The starting design is an 87-residue minibinder that lays two helices against bacterial ribose 5-phosphate isomerase B, mainly covering one target helix and the strand and loops that follow it.

Target sequence: MIYLGSDHAGYALKERVKSLLTNKGIAFEDLGTDSEVATDYPDYAFAVAEKVSQHELSGESDNLGILVCGSGVGMDIAANKVKGVRAALALTKYMGAQSREHDNANVLVLAGRVIDETTAIEITEAFLGASFTGEERHRRRLQKIADYENKYLNPSA

Starting binder sequence: SKKELKKKMKKLARRIRRLKRQIKRMKKDFVKNIKSIFRKSKSKGKPLDKKQVARIIKAYLFNQKQLKRKLRKAIKKFKKVAKKYKR

Structure prediction before any mutation:
Amino acid sequence: MIYLGSDHAGYALKERVKSLLTNKGIAFEDLGTDSEVATDYPDYAFAVAEKVSQHELSGESDNLGILVCGSGVGMDIAANKVKGVRAALALTKYMGAQSREHDNANVLVLAGRVIDETTAIEITEAFLGASFTGEERHRRRLQKIADYENKYLNPSA
Amino acid sequence: SKKELKKKMKKLARRIRRLKRQIKRMKKDFVKNIKSIFRKSKSKGKPLDKKQVARIIKAYLFNQKQLKRKLRKAIKKFKKVAKKYKR
């Protein structure tokens, strides 16, 4: 399952992504926003990230998130505050695929004001079509990030 | 107040229209995609990938069901607010 979210700037592109997912045979849950009326992007970043986090922490790694906003920067920052989430702002097809292959990203962030629809669809296809390669160097680097995250969130543990 | 109720009704009406558009758009895109898959299979002389088509149909039905559920909820809420407004 894919969890979708956007702010107002990303709304139109999110609707296009829903058609793409359907056409690829992928079920999704759209967590908002549901119009182009101005909203606060962290609400939707957290809604998606919490769903992904719940699955990730329970060992269910086949549930991903897609966030869409204007620049992508704020959404990316907010999503990465949630434990177990690895959000990747991708501006190119290469970044979309590599975020999965090397960084095991579980949330894709799309910049609806920066990239056109065709590019955004290509990035999404690359992200969804790739999988973590599992090479030792990538696992080691991700473990260092996870260790730091656990230390920061549980300083007395 | 009747002013606040009217504002809520307008917001819900817009949501209802958006949900109807989303349902229609998803059906249009689904039909277009299925036709494209059939055309590519014929033009390339390759047999139709029946498992792929089944997955796409299943996802479409699931995603449409979710949208229709949201639409029913929005209509129900609109009717409730409209009843209060007429009191």
């Amino acid at each position: 399952m894919i969890y979708l979210g956007s702010d107002h700037a990303g709304y139109a592109l999110k609707e296009r992504v829903k058609s793409l997912l359907t056409n690829k045979g992928i079920a999704f849950e759209d967590l908002g926003t549901d119009s182009e009326v101005a909203t606060d992007y962290p609400d939707y970043a957290f809604a998606v990230a919490e769903k992904v986090s719940q699955h990730e922490l329970s060992g269910e790694s086949d549930n991903l998130g897609i966030l869409v906003c204007g620049s992508g920067v704020g959404m990316d920052i907010a999503a990465n505050k949630v434990k177990g989430v690895r959000a990747a702002l991708a501006l190119t097809k290469y970044m979309g695929a590599q975020s999965r292959e090397h960084d095991n990203a579980n949330v894709l962030v799309l910049a609806g004001r920066v990239i056109d629809e065709t590019t955004a669809i290509e990035i999404t296809e690359a992200f969804l079509g790739a999988s973590f390669t599992g090479e030792e160097r990538h696992r080691r680097r991700l473990q260092k990030i996870a260790d730091y995250e656990n230390k920061y969130l549980n300083p007395s543990a | 107040s009747k002013k606040e109720l009217k504002k809520k009704m307008k917001k819900l009406a817009r949501r209802i229209r958006r949900l109807k558009r989303q349902i229609k758009r998803m059906k249009k895109d689904f039909v277009k995609n299925i036709k494209s898959i059939f055309r590519k299979s014929k033009s390339k002389g390759k047999p139709l990938d029946k498992k792929q088509v089944a997955r796409i149909i299943k996802a479409y039905l699931f995603n449409q069901k979710q949208l229709k559920r949201k639409l029913r909820k929005a209509i129900k809420k609109f009717k409730k607010v409209a009843k209060k407004y007429k009191r």

The binder's first helix makes largely polar contacts: R15 and R18 form salt bridges with target D34, while Q22, D29 and N33 hydrogen-bond along the target helix. On the binder's second helix, I56, A59, Y60 and F62 supply packing, and N63 and K70 reach the target's backbone. Every verdict on binding comes from a computed assessment of the interface, and the structures too are predicted rather than measured.

All mutations are in the binder, and each candidate is built from, and compared with, the best design so far.

## Positions 59 and 62

What do A59V and F62W do together? Predicted binding is weaker. A59 rested against target loop residues G25 and I26, and F62 against target M1 and A27. The candidate has no reliable pose, so crowding by the larger side chains is only a possible explanation.

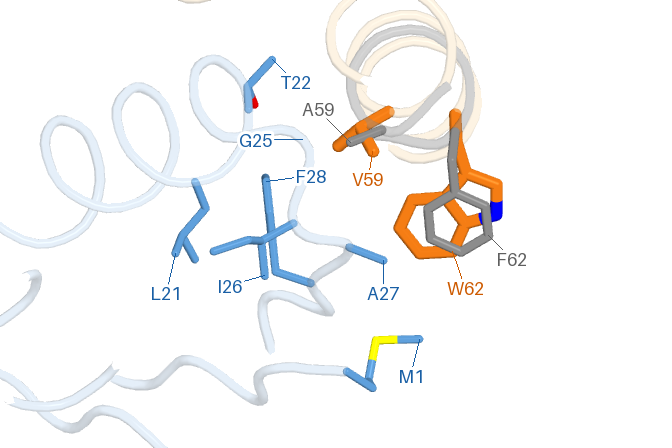
A59V and F62W near target M1, G25, I26 and A27, with old side chains gray, new ones orange and target residues blue. Each close-up shows one of several predicted models, with close polar atoms joined by dashes; the discussion ignores those that don't recur across predictions.

## Positions 15 and 30

How do R15L and F30L fare? They are predicted to be damaging. Leucine cannot keep R15's salt bridge to target D34, while F30 only grazed target N23. The model cannot place this candidate with confidence, and either mutation could be responsible.

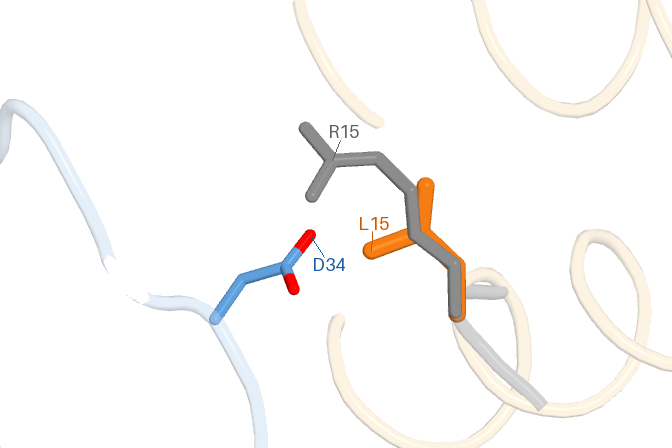
R15L near target D34, with the candidate laid onto the earlier design's pose.

## Position 63

What happens with N63V alone? The predicted effect is negative, and the pose becomes uncertain. N63 hydrogen-bonded to target T22 and the backbone of target I26 and F28. Valine's side chain cannot make such bonds, suggesting that this spot needs a polar partner.

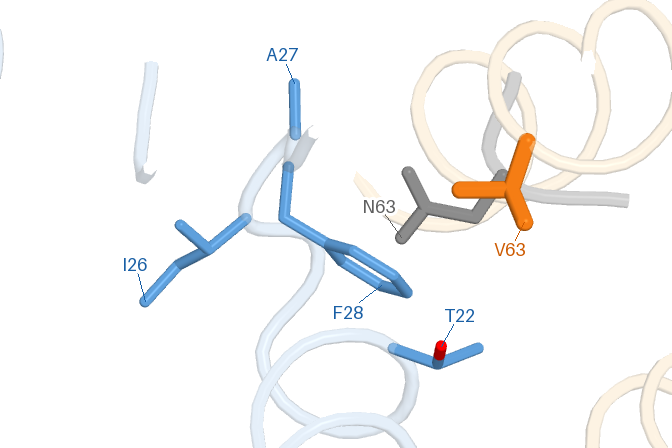
N63V beside target T22, I26, A27 and F28.

## Positions 59 and 63

What about A59M with N63L? The pair is predicted to be harmful, and no dependable pose emerges. Leucine, like valine, gives up N63's hydrogen bonds, which may be explanation enough. Methionine also adds bulk beside target G25 and I26.

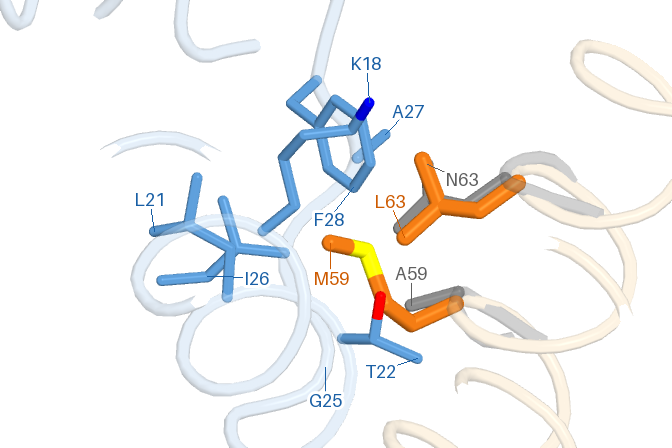
A59M and N63L near target T22 and G25 to F28, laid onto the earlier design's pose.

## Positions 22 and 60

Do Q22R and Y60L change the picture? Predicted binding weakens, again without a trustworthy pose. Q22 hydrogen-bonded to target Y11 and K18, so arginine may bring an unwelcome positive charge near that lysine. Leucine also removes the ring that lay against target T22, and the two effects cannot be separated.

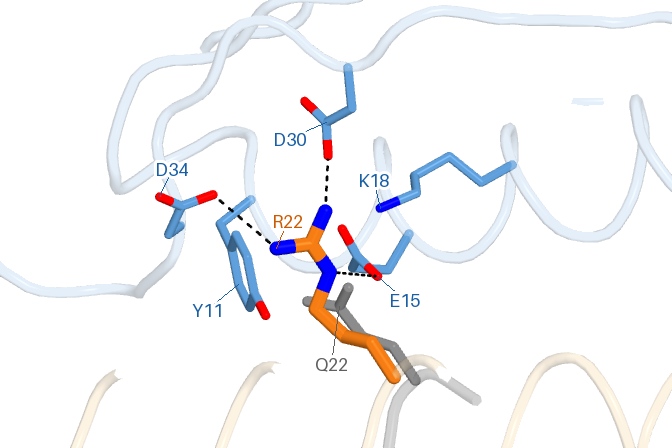
Q22R among target Y11, E15, K18, D30 and D34.

## Positions 25 and 59

How does R25Q combine with A59L? The predicted effect is negative, with the binder's placement unresolved. Glutamine should ease the repulsion between binder R25 and target R16, which makes the leucine more suspect. Position 59 may have little room, although it has never been changed alone.

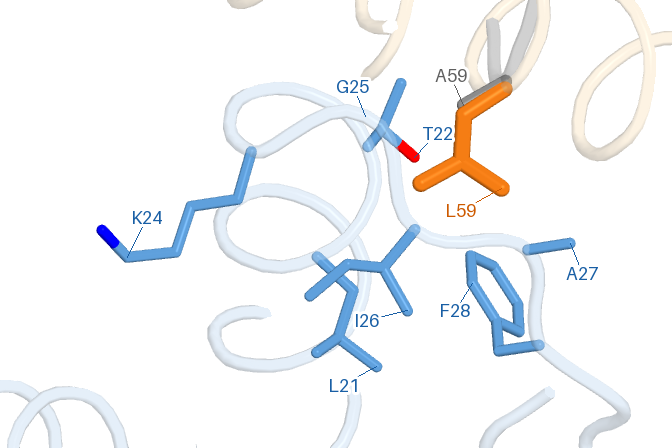
A59L near target G25 and I26, laid onto the earlier design's pose.

## Positions 11 and 18

What comes of K11H and R18N? They are predicted to be advantageous, and this becomes the best design so far. Neither lysine nor histidine at 11 touches the target steadily. N18 keeps the hydrogen bond to target D34's backbone but loses arginine's salt bridge and packing, while binder R14 now meets target S35. These contacts do not readily explain the gain.

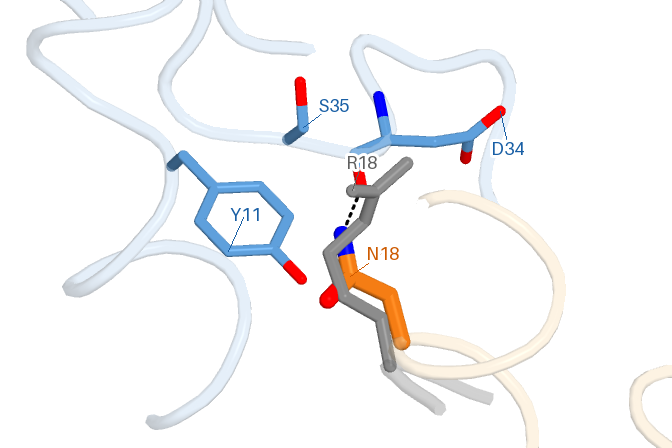
R18N beside target Y11, D34 and S35.

## Positions 15 and 56

What if R15L is paired with I56L? The combination is predicted to be tolerated, with no real gain, and is not kept. L15 still rests against target D34 without the salt bridge, and L56 extends its contact from target N23 to K24. Binder Q22 adds a hydrogen bond to target E15. The salt bridge appears dispensable here, unless these gains offset its loss.

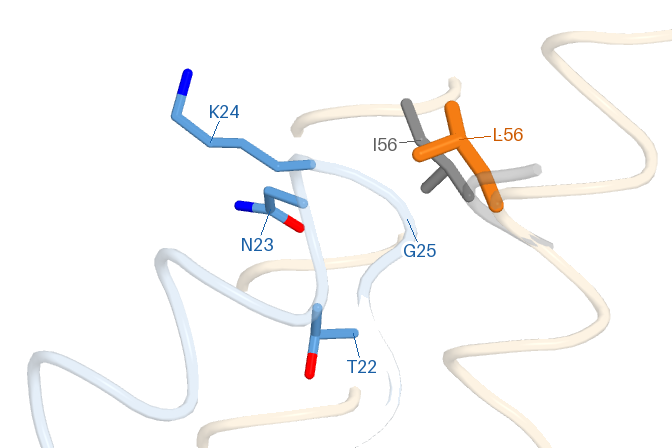
I56L near target T22, N23, K24 and G25.

## Positions 56 and 60

And I56L with Y60N? Predicted binding is much weaker, and the model finds no convincing pose. Since I56L was tolerated in the previous pair, the likelier cause is Y60N. A small polar amide is a poor substitute for the broad ring that covered target T22.

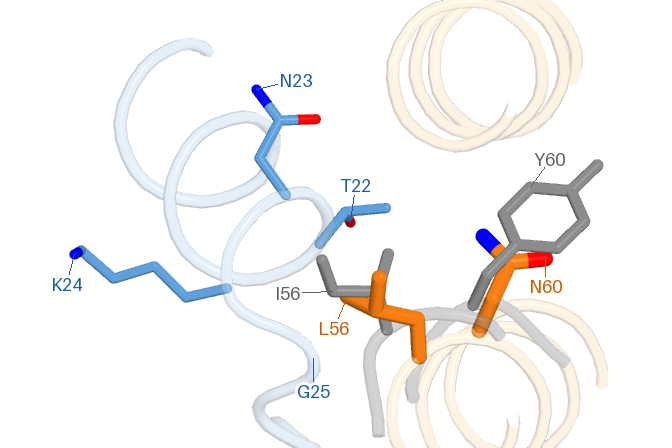
I56L and Y60N near target T22 to G25.

## Positions 26 and 62

Where do M26L and F62H lead? Predicted binding is much stronger, and both are carried forward. M26 lay against target T22 and F28, whereas L26 lies against target K18 and T22. H62 keeps contact with target A27 but leaves target M1. Binder N18, N63 and Q66 gain packing on target S35, A27 and F28, respectively. The helices may seat better overall, though neither mutation can take the credit alone.

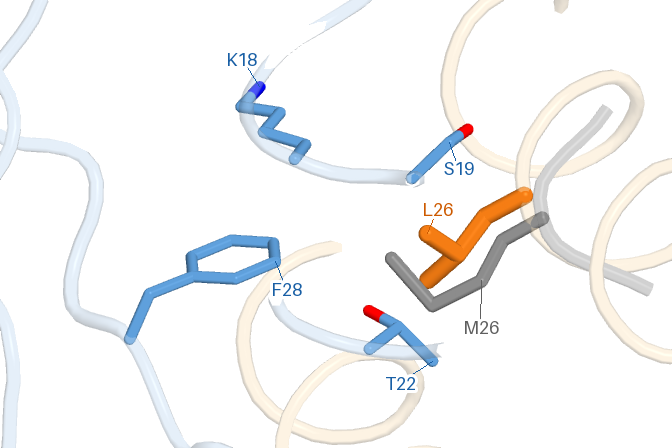
M26L among target K18, S19, T22 and F28.

## Positions 33 and 56

What follows from N33A and I56A? They are predicted to be highly damaging. A33 still touches target N23 but cannot hydrogen-bond to its backbone, and A56 leaves that residue, merely brushing target G25. Binder Y60 also loses target T22. New contacts elsewhere apparently cannot make up for this loosened grip on the end of the target helix.

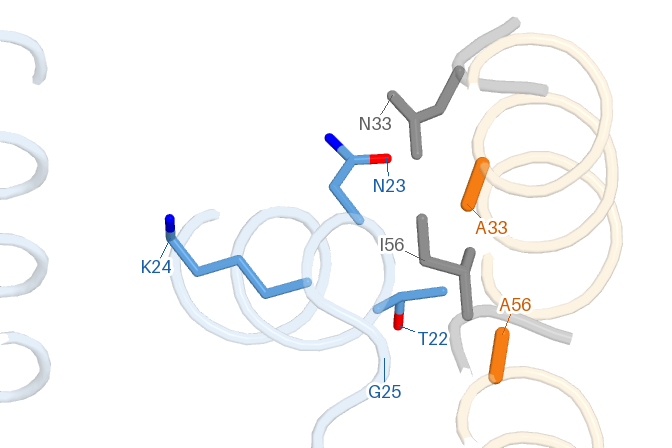
N33A and I56A near target T22, N23, K24 and G25.

## Positions 62 and 66

How do H62V and Q66R play out? The predicted effect is strongly negative. V62 hardly reaches target A27. R66 gains a salt bridge to target E29, but gives up glutamine's packing and its hydrogen bonds to the backbone of target F28 and D30. A close fit along this strand seems to matter more than an added charge pair.

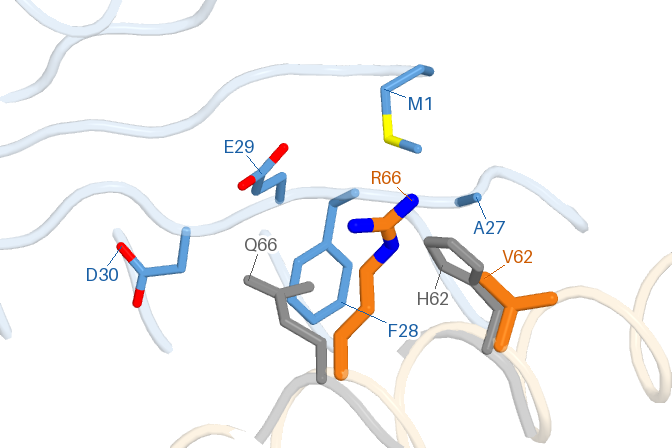
H62V and Q66R near target M1 and A27 to D30.

## Positions 26 and 66

What is the effect of L26V with Q66D? Predicted binding is far weaker. The shorter V26 keeps target T22 but loses target K18. D66 makes only glancing contact with target D30, and binder K70 loses its salt bridges to target D30 and D34. Aspartate is probably ill suited to such acidic surroundings, though valine may share the blame.

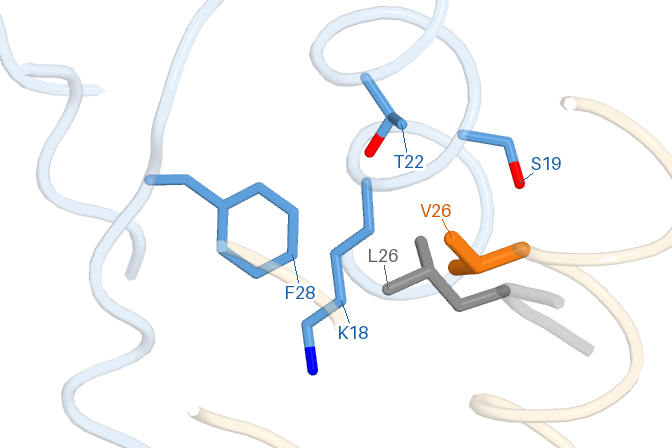
L26V near target K18, S19, T22 and F28.

## Positions 26 and 67

What do L26I and L67A bring? They are predicted to be very harmful. I26 trades target K18 and T22 for F28, and A67 loses leucine's faint touch on target K18. Despite gains elsewhere, binder I56 and Y60 come away from target N23 and T22. Isoleucine, like valine, branches close to the backbone and may fit poorly here, but neither was tried alone.

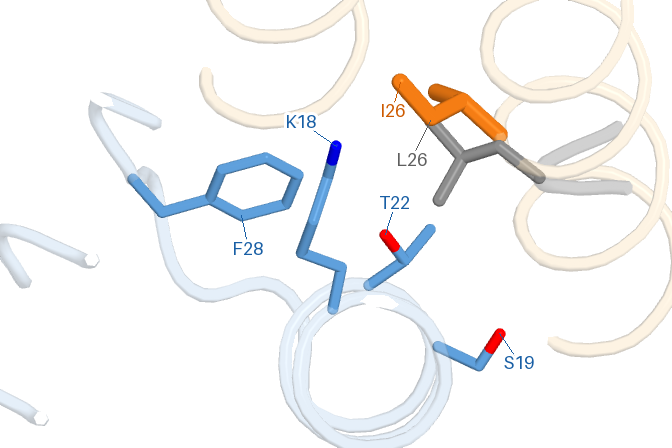
L26I near target K18, S19, T22 and F28.

## Positions 15 and 70

Do R15N and K70H make a difference? Predicted binding is about the same, so neither is kept. N15 only skims target Y11 and D34, while H70 rests on target D30 without lysine's hydrogen bond or salt bridges. The pose shifts, and new hydrogen bonds from binder N18 and Q22 to target E15 may compensate.

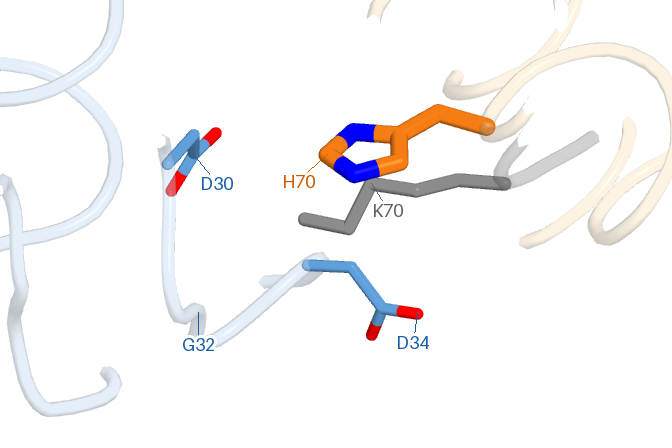
K70H beside target D30, G32 and D34.

## Position 22

What does Q22S do by itself? It is predicted to be helpful, and joins the best design so far. Glutamine hydrogen-bonded to target Y11 and K18; serine bonds to target E15 and K18. Binder N18 now reaches target Y11 and E36, and binder L67 meets target F28 as Q66 leaves it. A smaller polar side chain plausibly lets its neighbors settle more favorably.

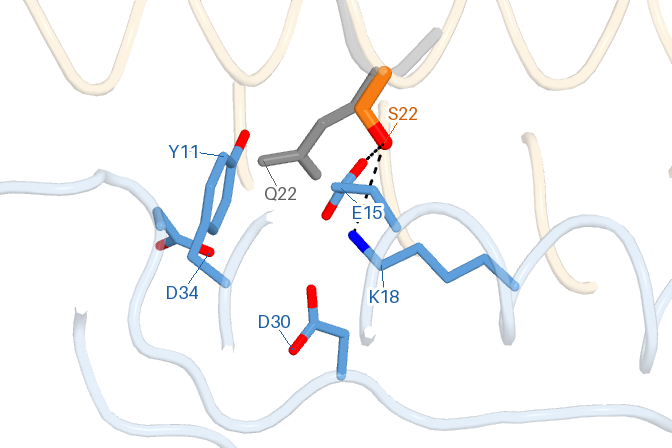
Q22S among target Y11, E15, K18, D30 and D34.

## Positions 14 and 25

How about R14H and R25I? The predicted effect is neutral, and they are left behind. H14 keeps contact with target S35, adding packing on target V37 and a hydrogen bond to target E36. I25, like the arginine, only grazes target R16 and S19. Extra contacts at this edge seem to count for little.

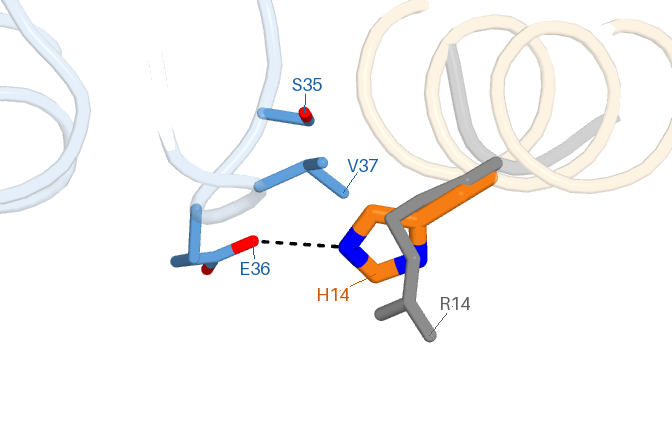
R14H beside target S35, E36 and V37.

## Position 32

Does the charge reversal K32E matter? It is predicted to be harmless but no better, and is not adopted. Neither side chain makes steady contact with the target, which probably explains the indifference.

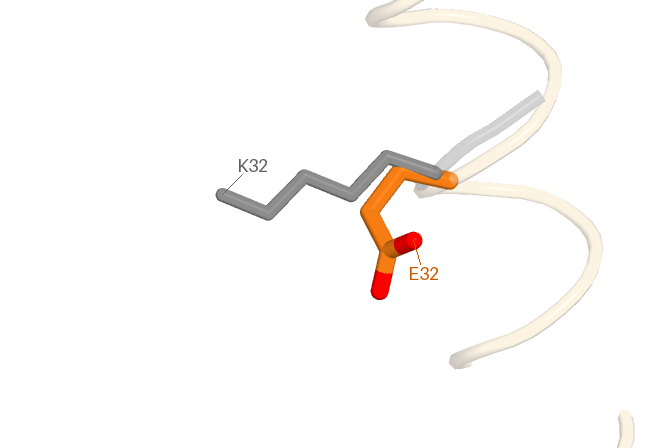
K32E, with no target residue close enough to be drawn.

## What the target favors

The best design overall carries K11H, R18N, Q22S, M26L and F62H. Its predicted binding is much stronger than the starting design's, and its interface is modelled with confidence.

Final binder sequence: SKKELKKKMKHLARRIRNLKRSIKRLKKDFVKNIKSIFRKSKSKGKPLDKKQVARIIKAYLHNQKQLKRKLRKAIKKFKKVAKKYKR

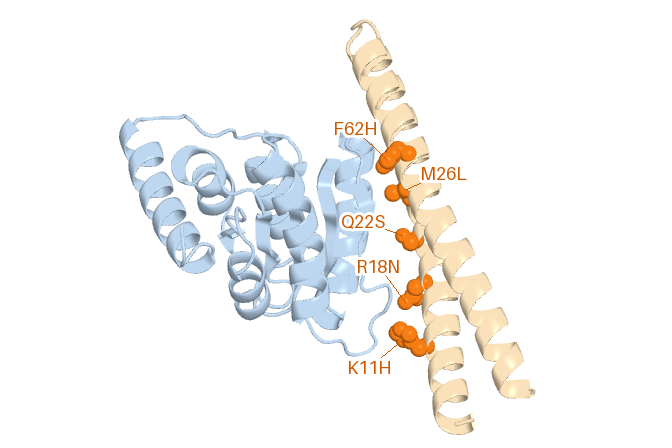
The final complex, with the target pale blue, the binder pale orange and side chains that differ from the start shown as orange spheres.

The predictions favor compact polar side chains on the binder's first helix: serine at 22 between target E15 and K18, and asparagine at 18 beside the target's D34 loop. They also favor leucine at 26 against target K18 and T22, and N33 bonding to the backbone of target N23.

On the binder's second helix, they favor isoleucine or leucine at 56, a small residue at 59, and rings at 60 and 62, with tyrosine over target T22 and histidine over target A27. N63 should keep its hydrogen bonds to target T22 and the nearby backbone, and position 66 does best as a neutral glutamine.

The changes to avoid are hydrophobic replacements at binder position 63, bulk at 59, valine or isoleucine at 26, charge at 66, and trimming the side chains around target T22 and N23. Most of these lessons come from paired mutations, so the evidence is most direct at 22 and 63. Binder positions 14, 15, 25, 32 and 70 look more forgiving, and the predictions suggest that snug packing and well-placed hydrogen bonds matter more here than salt bridges.